# Minibinder substitutions against a methyltransferase type 11 domain-containing protein

Target sequence: MSASAPRERFSDRVADYVRYRPSYPPALLDWVHGELGVAREAQVADIGAGTGISSRMFLQAGHPVLAVEPNAAMRAAAESWLRDVPGFAAVDGSAEATTLPAASVDLISAAQAFHWFDLDAVRREWARVLRPGGLALVYWNSRLLDGTPFLQDYEQLLHDYGTDYSAVAERYHDDATMQRWFGAGLRGTAQFPNVQQLDYDGLRGRLLSSSYAPLAGHPRHEAMLVALRALFDRHQVDGLIDVHYRTRAFAGTLN

Starting binder: MTREEYDRIMKLLEDSYEKLKEEYLEAEAAGDKKKAPRVKYTIQMIEDLIELFKELEKKGDFD

A model of the two together, with the target as the first chain:
């Protein structure tokens, strides 16, 4: 049986445009479905869903997703670009007050934003929302700070030019905090390598989209870009550099 | 998406962006070291969406 390649969905084209932020490795969902035993049709609540990119990952794997996001503009944008993907619904709620019914979802997912939440409040709210035996999954990408000359120089550039960079670099929760938060309910942890390959424009876009990059008009902005170009030119191979991340994931029951 | 949907969403994003900038400045002035970075992160997400929709417009990915 032979057919022409299916036309790309609108949502697929939109995801291709968001190239400056690292995605999540396929191994993450393999771990969720395999080691954690989450069914492919399990109802997901994606907390702090933001742009909808993490929601799309679960939708593509076949999960229905309730994308919980308090910002109305972000909800509207996510609804617009995910409209052709079955199983998506946006929900006006926060991590601490989701507005979801009790015992209504099989998996709660929180990508990147967990460190901004009130840990005690979300523990209570997510335990309420999860069905018996349901899991919370918390994960994020952490850029490696060394291990290659590029990563070492890039970290130094951020310290030299970034606004509040040290405060930002310290906000991810450590393993002990995550273990205490899950307590006896912790079912598993995992780490996955994750690599984003960028040309100069991609690296520049990644830097400028970060919360710690001084904005245009700041005294260090132009000097930072000069330093970034020099750094890229020193380390690139065939016009590309690798930015290495570790995807960290924690999963467990909350009841 | 239609031109009308694009215009509506862009207005929502731009209005949210302006409100968040005010909130960020207030948090900065108050020295709120927890709220200010959280608001700045949200602003970055809004900027990402604005750029995404502008790219869709440039490429004519409407209707």
């Amino acid at each position: 049986m032979s057919a022409s390649a299916p036309r790309e969905r609108f949502s697929d084209r939109v995801a291709d445009y968001v190239r400056y932020r690292p995605s999540y490795p396929p191994a993450l969902l393999d771990w969720v479905h395999g080691e954690l035993g989450v069914a492919r049709e399990a109802q997901v609540a994606d907390i702090g869903a933001g742009t909808g990119i993490s929601s799309r990952m679960f939708l593509q794997a076949g999960h229905p997703v309730l994308a919980v996001e308090p910002n109305a503009a972000m909800r509207a944008a996510a609804e617009s670009w995910l409209r052709d993907v079955p199983g998506f619904a946006a929900v006006d709620g926060s991590a601490e007050a989701t507005t979801l019914p009790a015992a209504s979802v099989d998996l709660i997912s929180a990508a990147q934003a967990f460190h901004w939440f009130d840990l005690d409040a979300v523990r209570r709210e997510w335990a309420r929302v999860l069905r018996p035996g349901g899991l919370a999954l918390v994960y994020w990408n952490s850029r490696l700070l060394d291990g290659t000359p590029f990563l070492q120089d890039y970290e130094q550039l951020l310290h030299d030019y970034g606004t509040d960079y040290s405060a930002v670099a310290e906000r991810y929760h450590d393993d002990a905090t995550m273990q205490r938060w899950f307590g006896a309910g912790l079912r598993g942890t995992a780490q996955f390598p994750n690599v984003q390959q960028l040309d100069y424009d991609g690296l520049r876009g990644r830097l400028l989209s970060s919360s710690y990059a001084p904005l245009a008009g700041h005294p260090r902005h132009e000097a930072m870009l000069v330093a970034l170009r020099a750094l890229f030119d020193r380390h690139q191979v065939d016009g590309l550099i690798d930015v290495h991340y570790r995807t960290r994931a924690f999963a467990g029951t909350l009841n | 998406m239609t031109r009308e949907e694009y215009d509506r969403i862009m207005k929502l994003l731009e209005d949210s962006y302006e409100k968040l900038k005010e909130e960020y400045l207030e948090a900065e002035a108050a020295g709120d070291k927890k709220k200010a970075p959280r608001v700045k992160y949200t602003i970055q997400m809004i900027e990402d969406l604005i750029e995404l929709f502008k790219e869709l417009e440039k490429k004519g990915d409407f209707d």

All structures and binding outcomes here are computed predictions, with no affinity measurements behind them.

## Mutant 1

In binder helix 2, Pro37Ala and Arg38Tyr replace residues resting on target Trp116, and Leu52Met replaces one against target Val14, Tyr17 and Val18. Compared with the starting design, the computed outcome is flat for binding. Ala37 adds target Val168 and Met52 adds target Trp81, while Tyr38 loses the hydrogen bond to Trp116's backbone. These changes may offset one another.

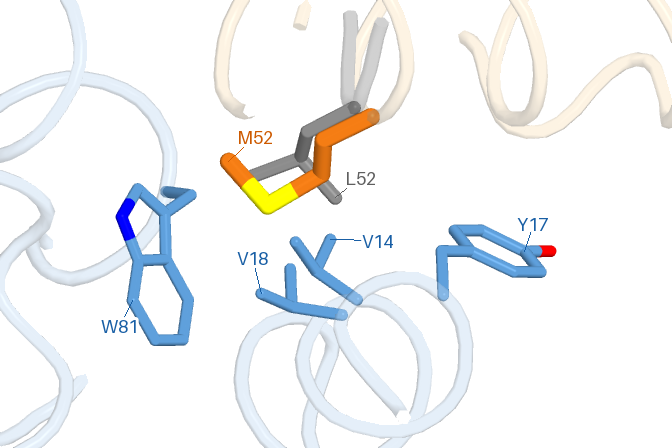
Leu52Met beside target Val14, Tyr17, Val18 and Trp81, with the old side chain gray, the new one orange and target residues blue. Dashes in these pictures mark polar contacts in a single prediction; only those that persist from model to model count as bonds in the text.

## Mutant 2

Lys40Arg changes a helix 2 residue bonded to the backbone of target Ser211; Gln44Gly removes a side chain against target Ser209 and Ser210. The binder likely ranks above the starting design and becomes the running best.

Arg40 hydrogen-bonds to the backbone of target Leu208 and Ala213 and lies against Leu215, while Gly44 makes little contact. Arginine's branched tip can bridge several carbonyls, and glycine may make room, but neither substitution is isolated.

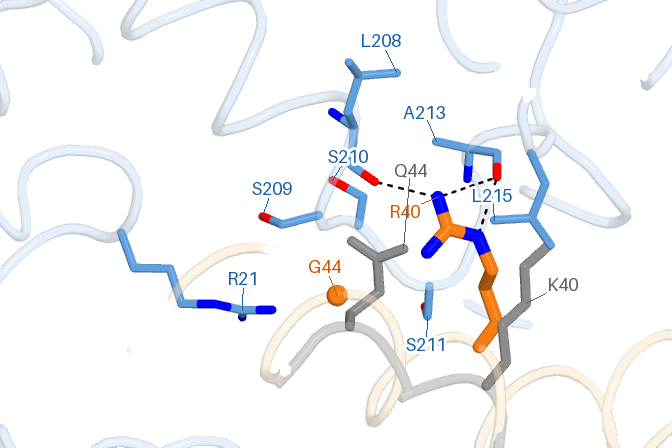
Lys40Arg and Gln44Gly with target Arg21, Leu208 to Ser211, Ala213 and Leu215.

## Mutant 3

Leu12Ser in helix 1, with Ile46Val and Glu55Asn in helix 2, shortens residues touching target Ala73, Met74 and Tyr17, respectively. The variant is predicted to keep the affinity of the running best. Ser12 only grazes Ala73, but Val46 retains Met74 and Asn55 bonds to Tyr17's backbone, so the lost bulk seems dispensable.

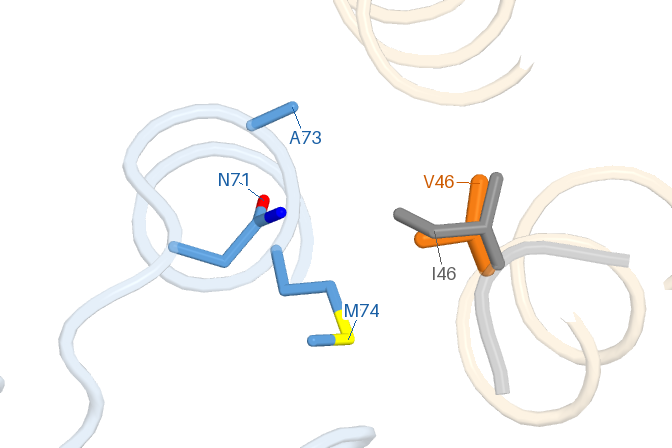
Ile46Val near target Asn71, Ala73 and Met74.

## Mutant 4

In helix 2, Pro37Leu alters a contact with target Trp116 and Val168, and Asp48Trp removes a salt bridge to target Arg21. The modelled variant seems no different as a binder. Leu37 adds target Arg171 and Ser211, and Trp48 spreads across target Val18, Tyr20, Arg21, Thr51 and Ile53. The extra packing may merely repay the lost charge pair.

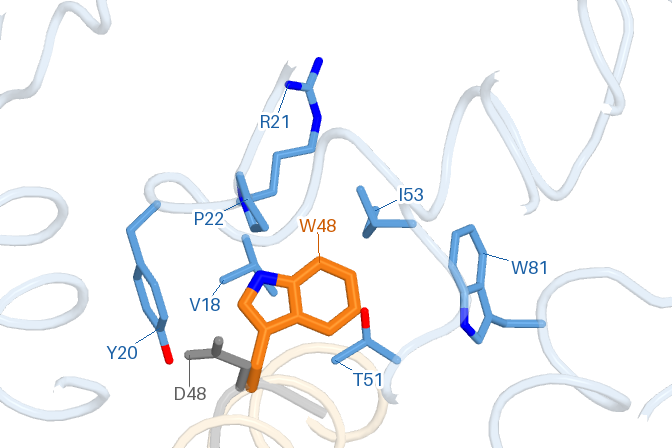
Asp48Trp among target Val18, Tyr20, Arg21, Thr51 and Ile53.

## Mutant 5

Leu13Val shortens a helix 1 residue on target Ala73 and Ala77; Arg40Asp replaces the link to the target's Leu208–Leu215 stretch. The computed outcome is negative for binding. Val13 loses Ala77, Asp40 finds no lasting partner, and the binder shifts. A short carboxylate cannot donate hydrogen bonds to carbonyls, a plausible cause, though Val13 may contribute.

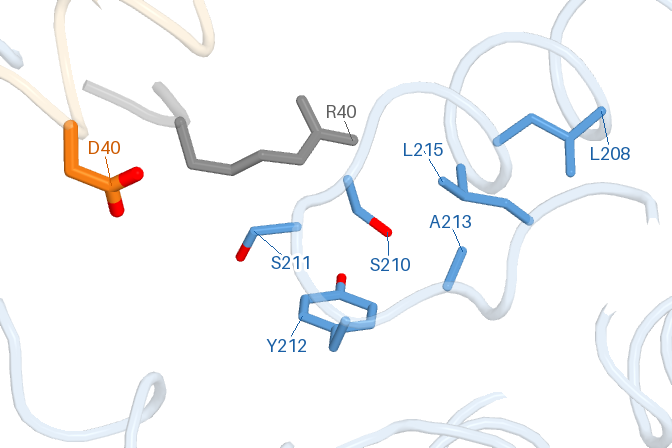
Arg40Asp beside target Leu208, Ser211, Ala213 and Leu215.

## Mutant 6

Met45Gln, Glu51Gln and Leu52Met change helix 2 residues touching target Met74, Tyr20, and the Val14/Tyr17/Val18 patch, respectively. The binder likely ranks above the running best, and all three substitutions carry forward.

Gln45 keeps Met74, Gln51 bonds to the backbone of target Tyr17 and Arg19, and Met52 sits between target Val18 and Trp81. Binder Arg40 also gains a bond to target Ser210's backbone. Glutamine's amide can donate hydrogen bonds where glutamate cannot, which may help, but credit belongs to the set.

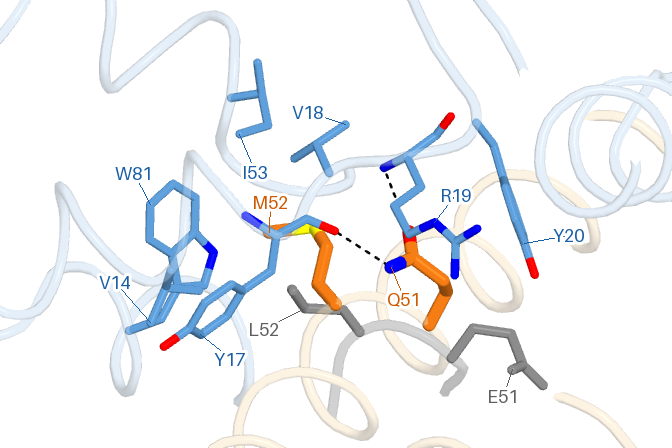
Leu52Met and Glu51Gln with target Tyr17, Val18, Arg19, Tyr20 and Trp81.

## Mutant 7

Glu28Tyr removes a helix 1 charge near the like-charged target Asp164. In helix 2, Tyr41Ile replaces a ring on target Ala113 and Trp116, and Glu55Met a contact with target Tyr17. Predicted affinity stays level with the running best. Tyr28 makes little contact, Ile41 keeps only Trp116, and Met55 retains Tyr17. Reduced repulsion may balance reduced packing.

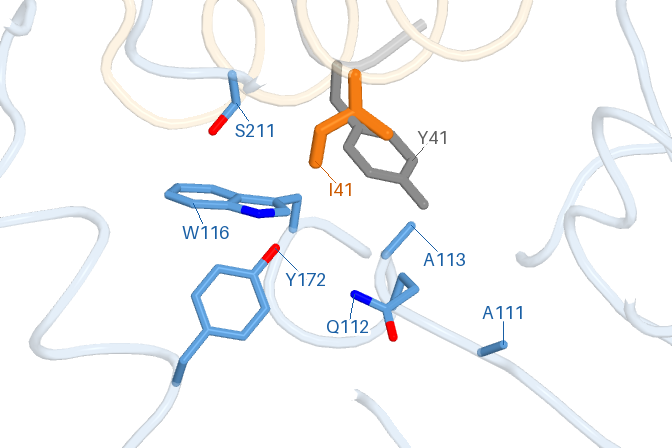
Tyr41Ile near target Ala113 and Trp116.

## Mutant 8

Helix 1 takes Leu20Val, at a faint contact with target Asn71, and Lys21Arg, against target Leu215; Glu55Ala trims the helix 2 residue on target Tyr17. The modelled variant appears to bind much as before. Val20 and Arg21 only brush the target, and Ala55 still reaches Tyr17. Binder Gln51 loses its backbone bonds, suggesting they are not essential.

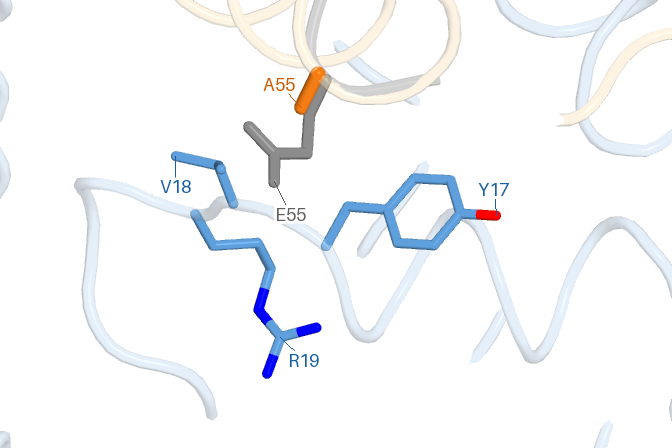
Glu55Ala beside target Tyr17, Val18 and Arg19.

## Mutant 9

Met1Gln replaces the N-terminal residue on target Phe10, and Gln51Glu reverts the amide bonded to the backbone of target Tyr17 and Arg19. Against the running best, the computed effect on binding is negative. Neither new residue holds a contact, and binder Met52 and Phe53 lose target Val18 and Trp81, respectively. Disturbed hydrophobic packing may be responsible, through either substitution.

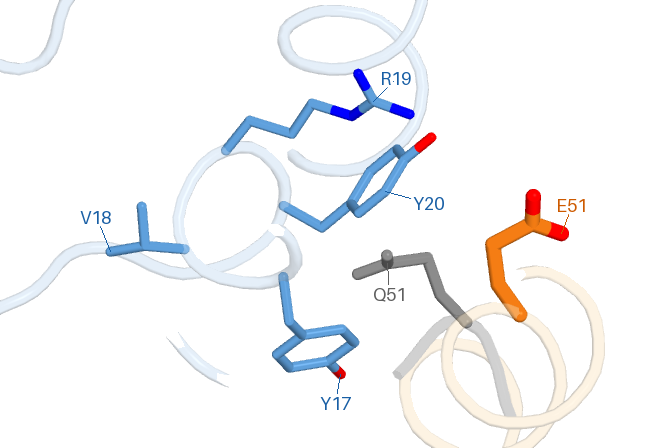
Gln51Glu near target Tyr17, Arg19 and Tyr20.

## Mutant 10

In helix 2, Asp48Thr removes bonds to target Arg21 and Ser209, and Gln51Met those to the target's Tyr17 and Arg19 backbone. Asp63Glu lengthens the C-terminal partner of target Arg83. The binder likely ranks alongside the running best. Thr48 meets target Thr51, Met51 lies on target Tyr20, and Glu63 preserves its salt bridge. Packing apparently can replace these polar contacts.

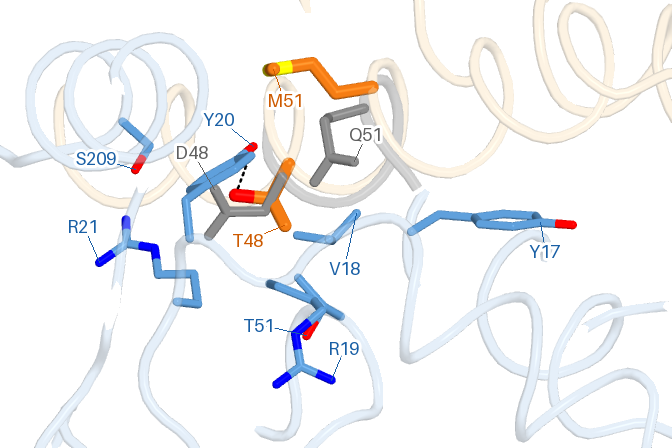
Asp48Thr and Gln51Met with target Tyr20, Arg21, Thr51 and Ser209.

## Mutant 11

Pro37Ala and Leu56Ile alter helix 2 contacts with target Trp116 and with target Phe10 and Tyr17, respectively. The variant is expected to keep the running best's affinity. Ala37 adds target Val168 and Ile56 adds target Val14, while binder Arg38 loses its salt bridge to target Glu96. Both substitutions stay nonpolar, which may explain the tolerance.

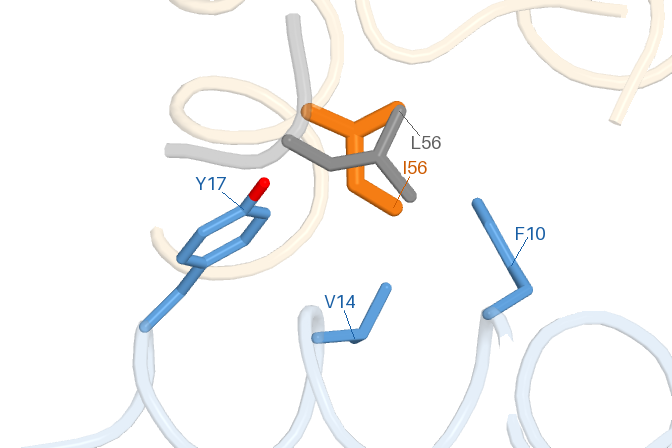
Leu56Ile against target Phe10, Val14 and Tyr17.

## Mutant 12

Glu47Ser, Gln51Asp and Lys59Asn shorten helix 2 residues on target Ser209, Tyr17/Arg19/Tyr20 and Tyr17, respectively. In the model, this variant seems neither stronger nor weaker. Ser47 disengages, Asp51 hydrogen-bonds to Tyr20, and Asn59 keeps Tyr17. Negative charge at binder position 51 is therefore unlikely, by itself, to explain mutant 9.

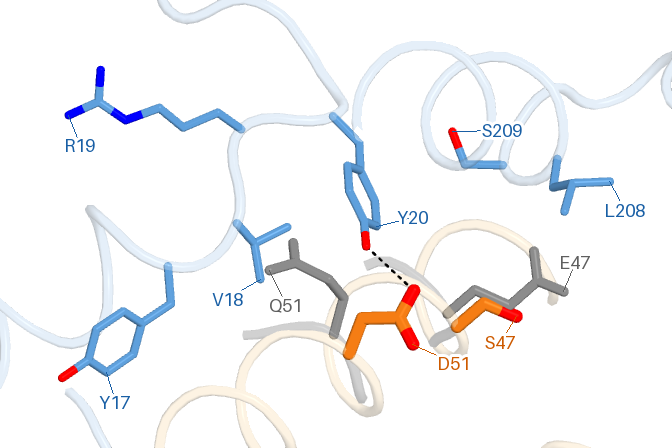
Gln51Asp and Glu47Ser near target Tyr20 and Ser209.

## Mutant 13

Leu12Gln and Tyr24Ser replace helix 1 contacts with target Ala73 and Leu215; Lys59Arg changes the helix 2 contact with target Tyr17. Computed binding is flat against the running best. Gln12 and Arg59 keep their partners, but Ser24 does not. Binder Arg40 loses target Leu208, Ser210 and Leu215, so its full network seems unnecessary.

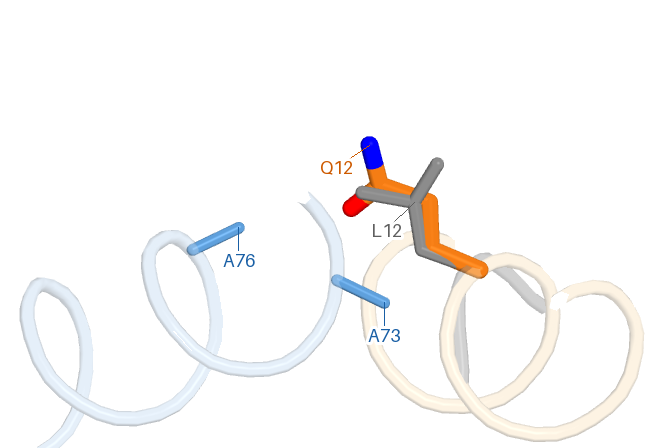
Leu12Gln beside target Ala73 and Ala76.

## Mutant 14

Ser16Asp changes the helix 1 residue bonded to target Asn71, and Arg40Ile removes bonds to the backbone of target Leu208, Ser210 and Ala213. The binder likely ranks below the running best. Asp16 keeps its bond and adds target Ala73, whereas Ile40 loses contact. Isoleucine's short, nonpolar side chain is the likelier cause, though Asp16 is not cleared.

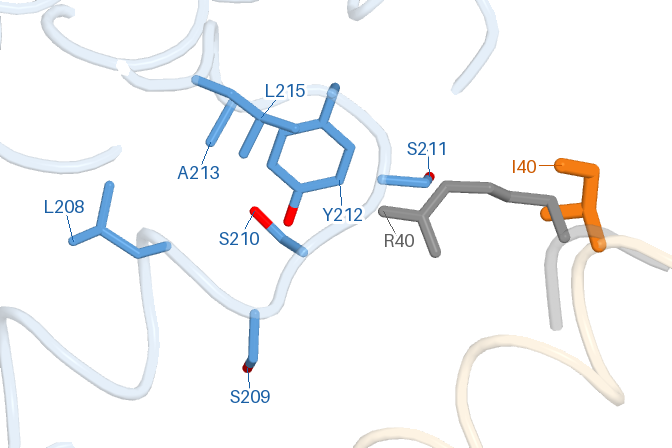
Arg40Ile near target Leu208, Ser210, Ala213 and Leu215.

## Mutant 15

Ile9Tyr enlarges a helix 1 residue on target Ala76, Ala77 and Ser80. Arg40Gln alters the link to the target's Leu208–Leu215 stretch, and Met52Ile the contact with target Val18 and Trp81. The variant is predicted to lose much affinity.

The binder shifts: Tyr9 meets target Phe10, Ala73 and Ala76, and Ile52 moves to target Arg13 and Tyr17. Gln40 still bonds to target backbone, at Ser211 and Ala213. The ring may be too bulky for the alanine-rich surface, but any of the three could contribute.

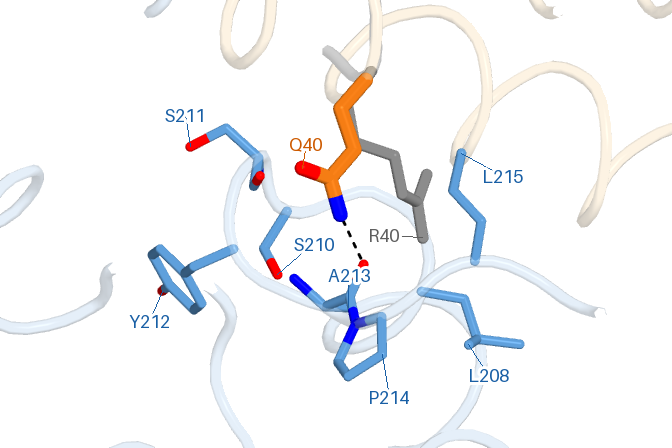
Arg40Gln with target Ser211, Tyr212, Ala213 and Leu215.

## Mutant 16

In helix 1, Leu20Asn changes a residue grazing target Asn71, and Glu28Asp one near target Asp164. Gln45Tyr replaces a helix 2 contact with target Met74. The modelled variant seems an equivalent binder. Asn20 remains marginal, Asp28 still faces a like charge, and Tyr45 turns to target Arg21 and Thr51, perhaps trading one patch for another.

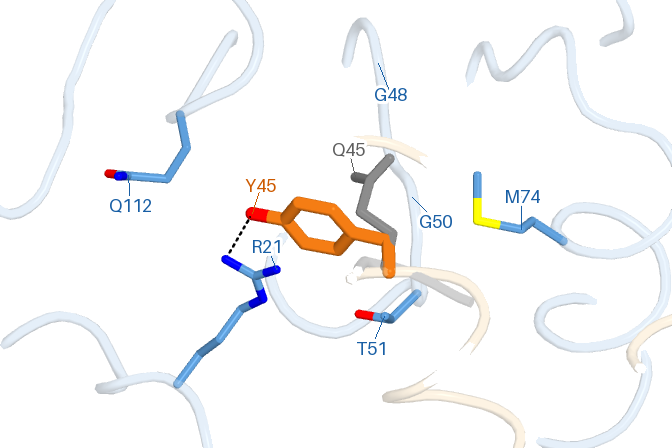
Gln45Tyr among target Arg21, Thr51 and Met74.

## Mutant 17

Ile9Phe replaces the helix 1 contact with target Ala76, Ala77 and Ser80; Leu49Met changes the helix 2 contact with target Thr51, Met74 and Ala77. The computed outcome is strongly negative for binding. Phe9 keeps only Ser80, Met49 loses Met74, and binder Ser16 releases target Asn71. As in mutant 15, a ring at position 9 may prevent close seating, although Met49 could share responsibility.

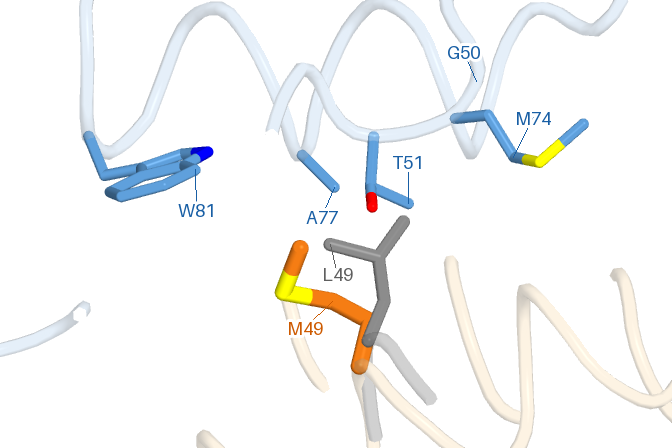
Leu49Met near target Thr51, Met74 and Ala77.

## What this target wants

Mutant 6 is the best design overall, predicted to bind better than the start and with a confidently modelled interface. It carries Lys40Arg, Gln44Gly, Met45Gln, Glu51Gln and Leu52Met.

Final binder: MTREEYDRIMKLLEDSYEKLKEEYLEAEAAGDKKKAPRVRYTIGQIEDLIQMFKELEKKGDFD

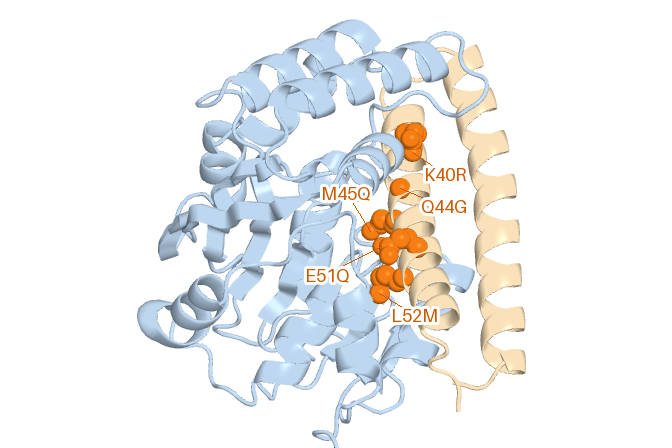
The final complex, with the target pale blue, the binder pale orange and side chains differing from the start as orange spheres.

The predictions favor arginine at binder position 40, offering hydrogen bonds to the target backbone around Leu208–Ala213, alongside Gly44. They also favor aliphatic binder residues, Ile9, Leu13 and Leu49, against the target helix bearing Ala73, Met74 and Ala77. Binder Met52 and a leucine or isoleucine at 56 cover the target's Phe10, Tyr17, Val18 and Trp81 surface.

Glutamine at binder position 51 belongs to the best combination, though methionine and aspartate are tolerated. Binder positions 12, 20, 28, 37, 45, 48, 55 and 59 accept varied side chains with no predicted gain, even where contacts increase.

The predictions argue against aromatic rings at binder position 9, against aspartate, isoleucine or glutamine at 40, and against pairing Met1Gln with Gln51Glu. Every mutant carries multiple substitutions, so these preferences remain inferences.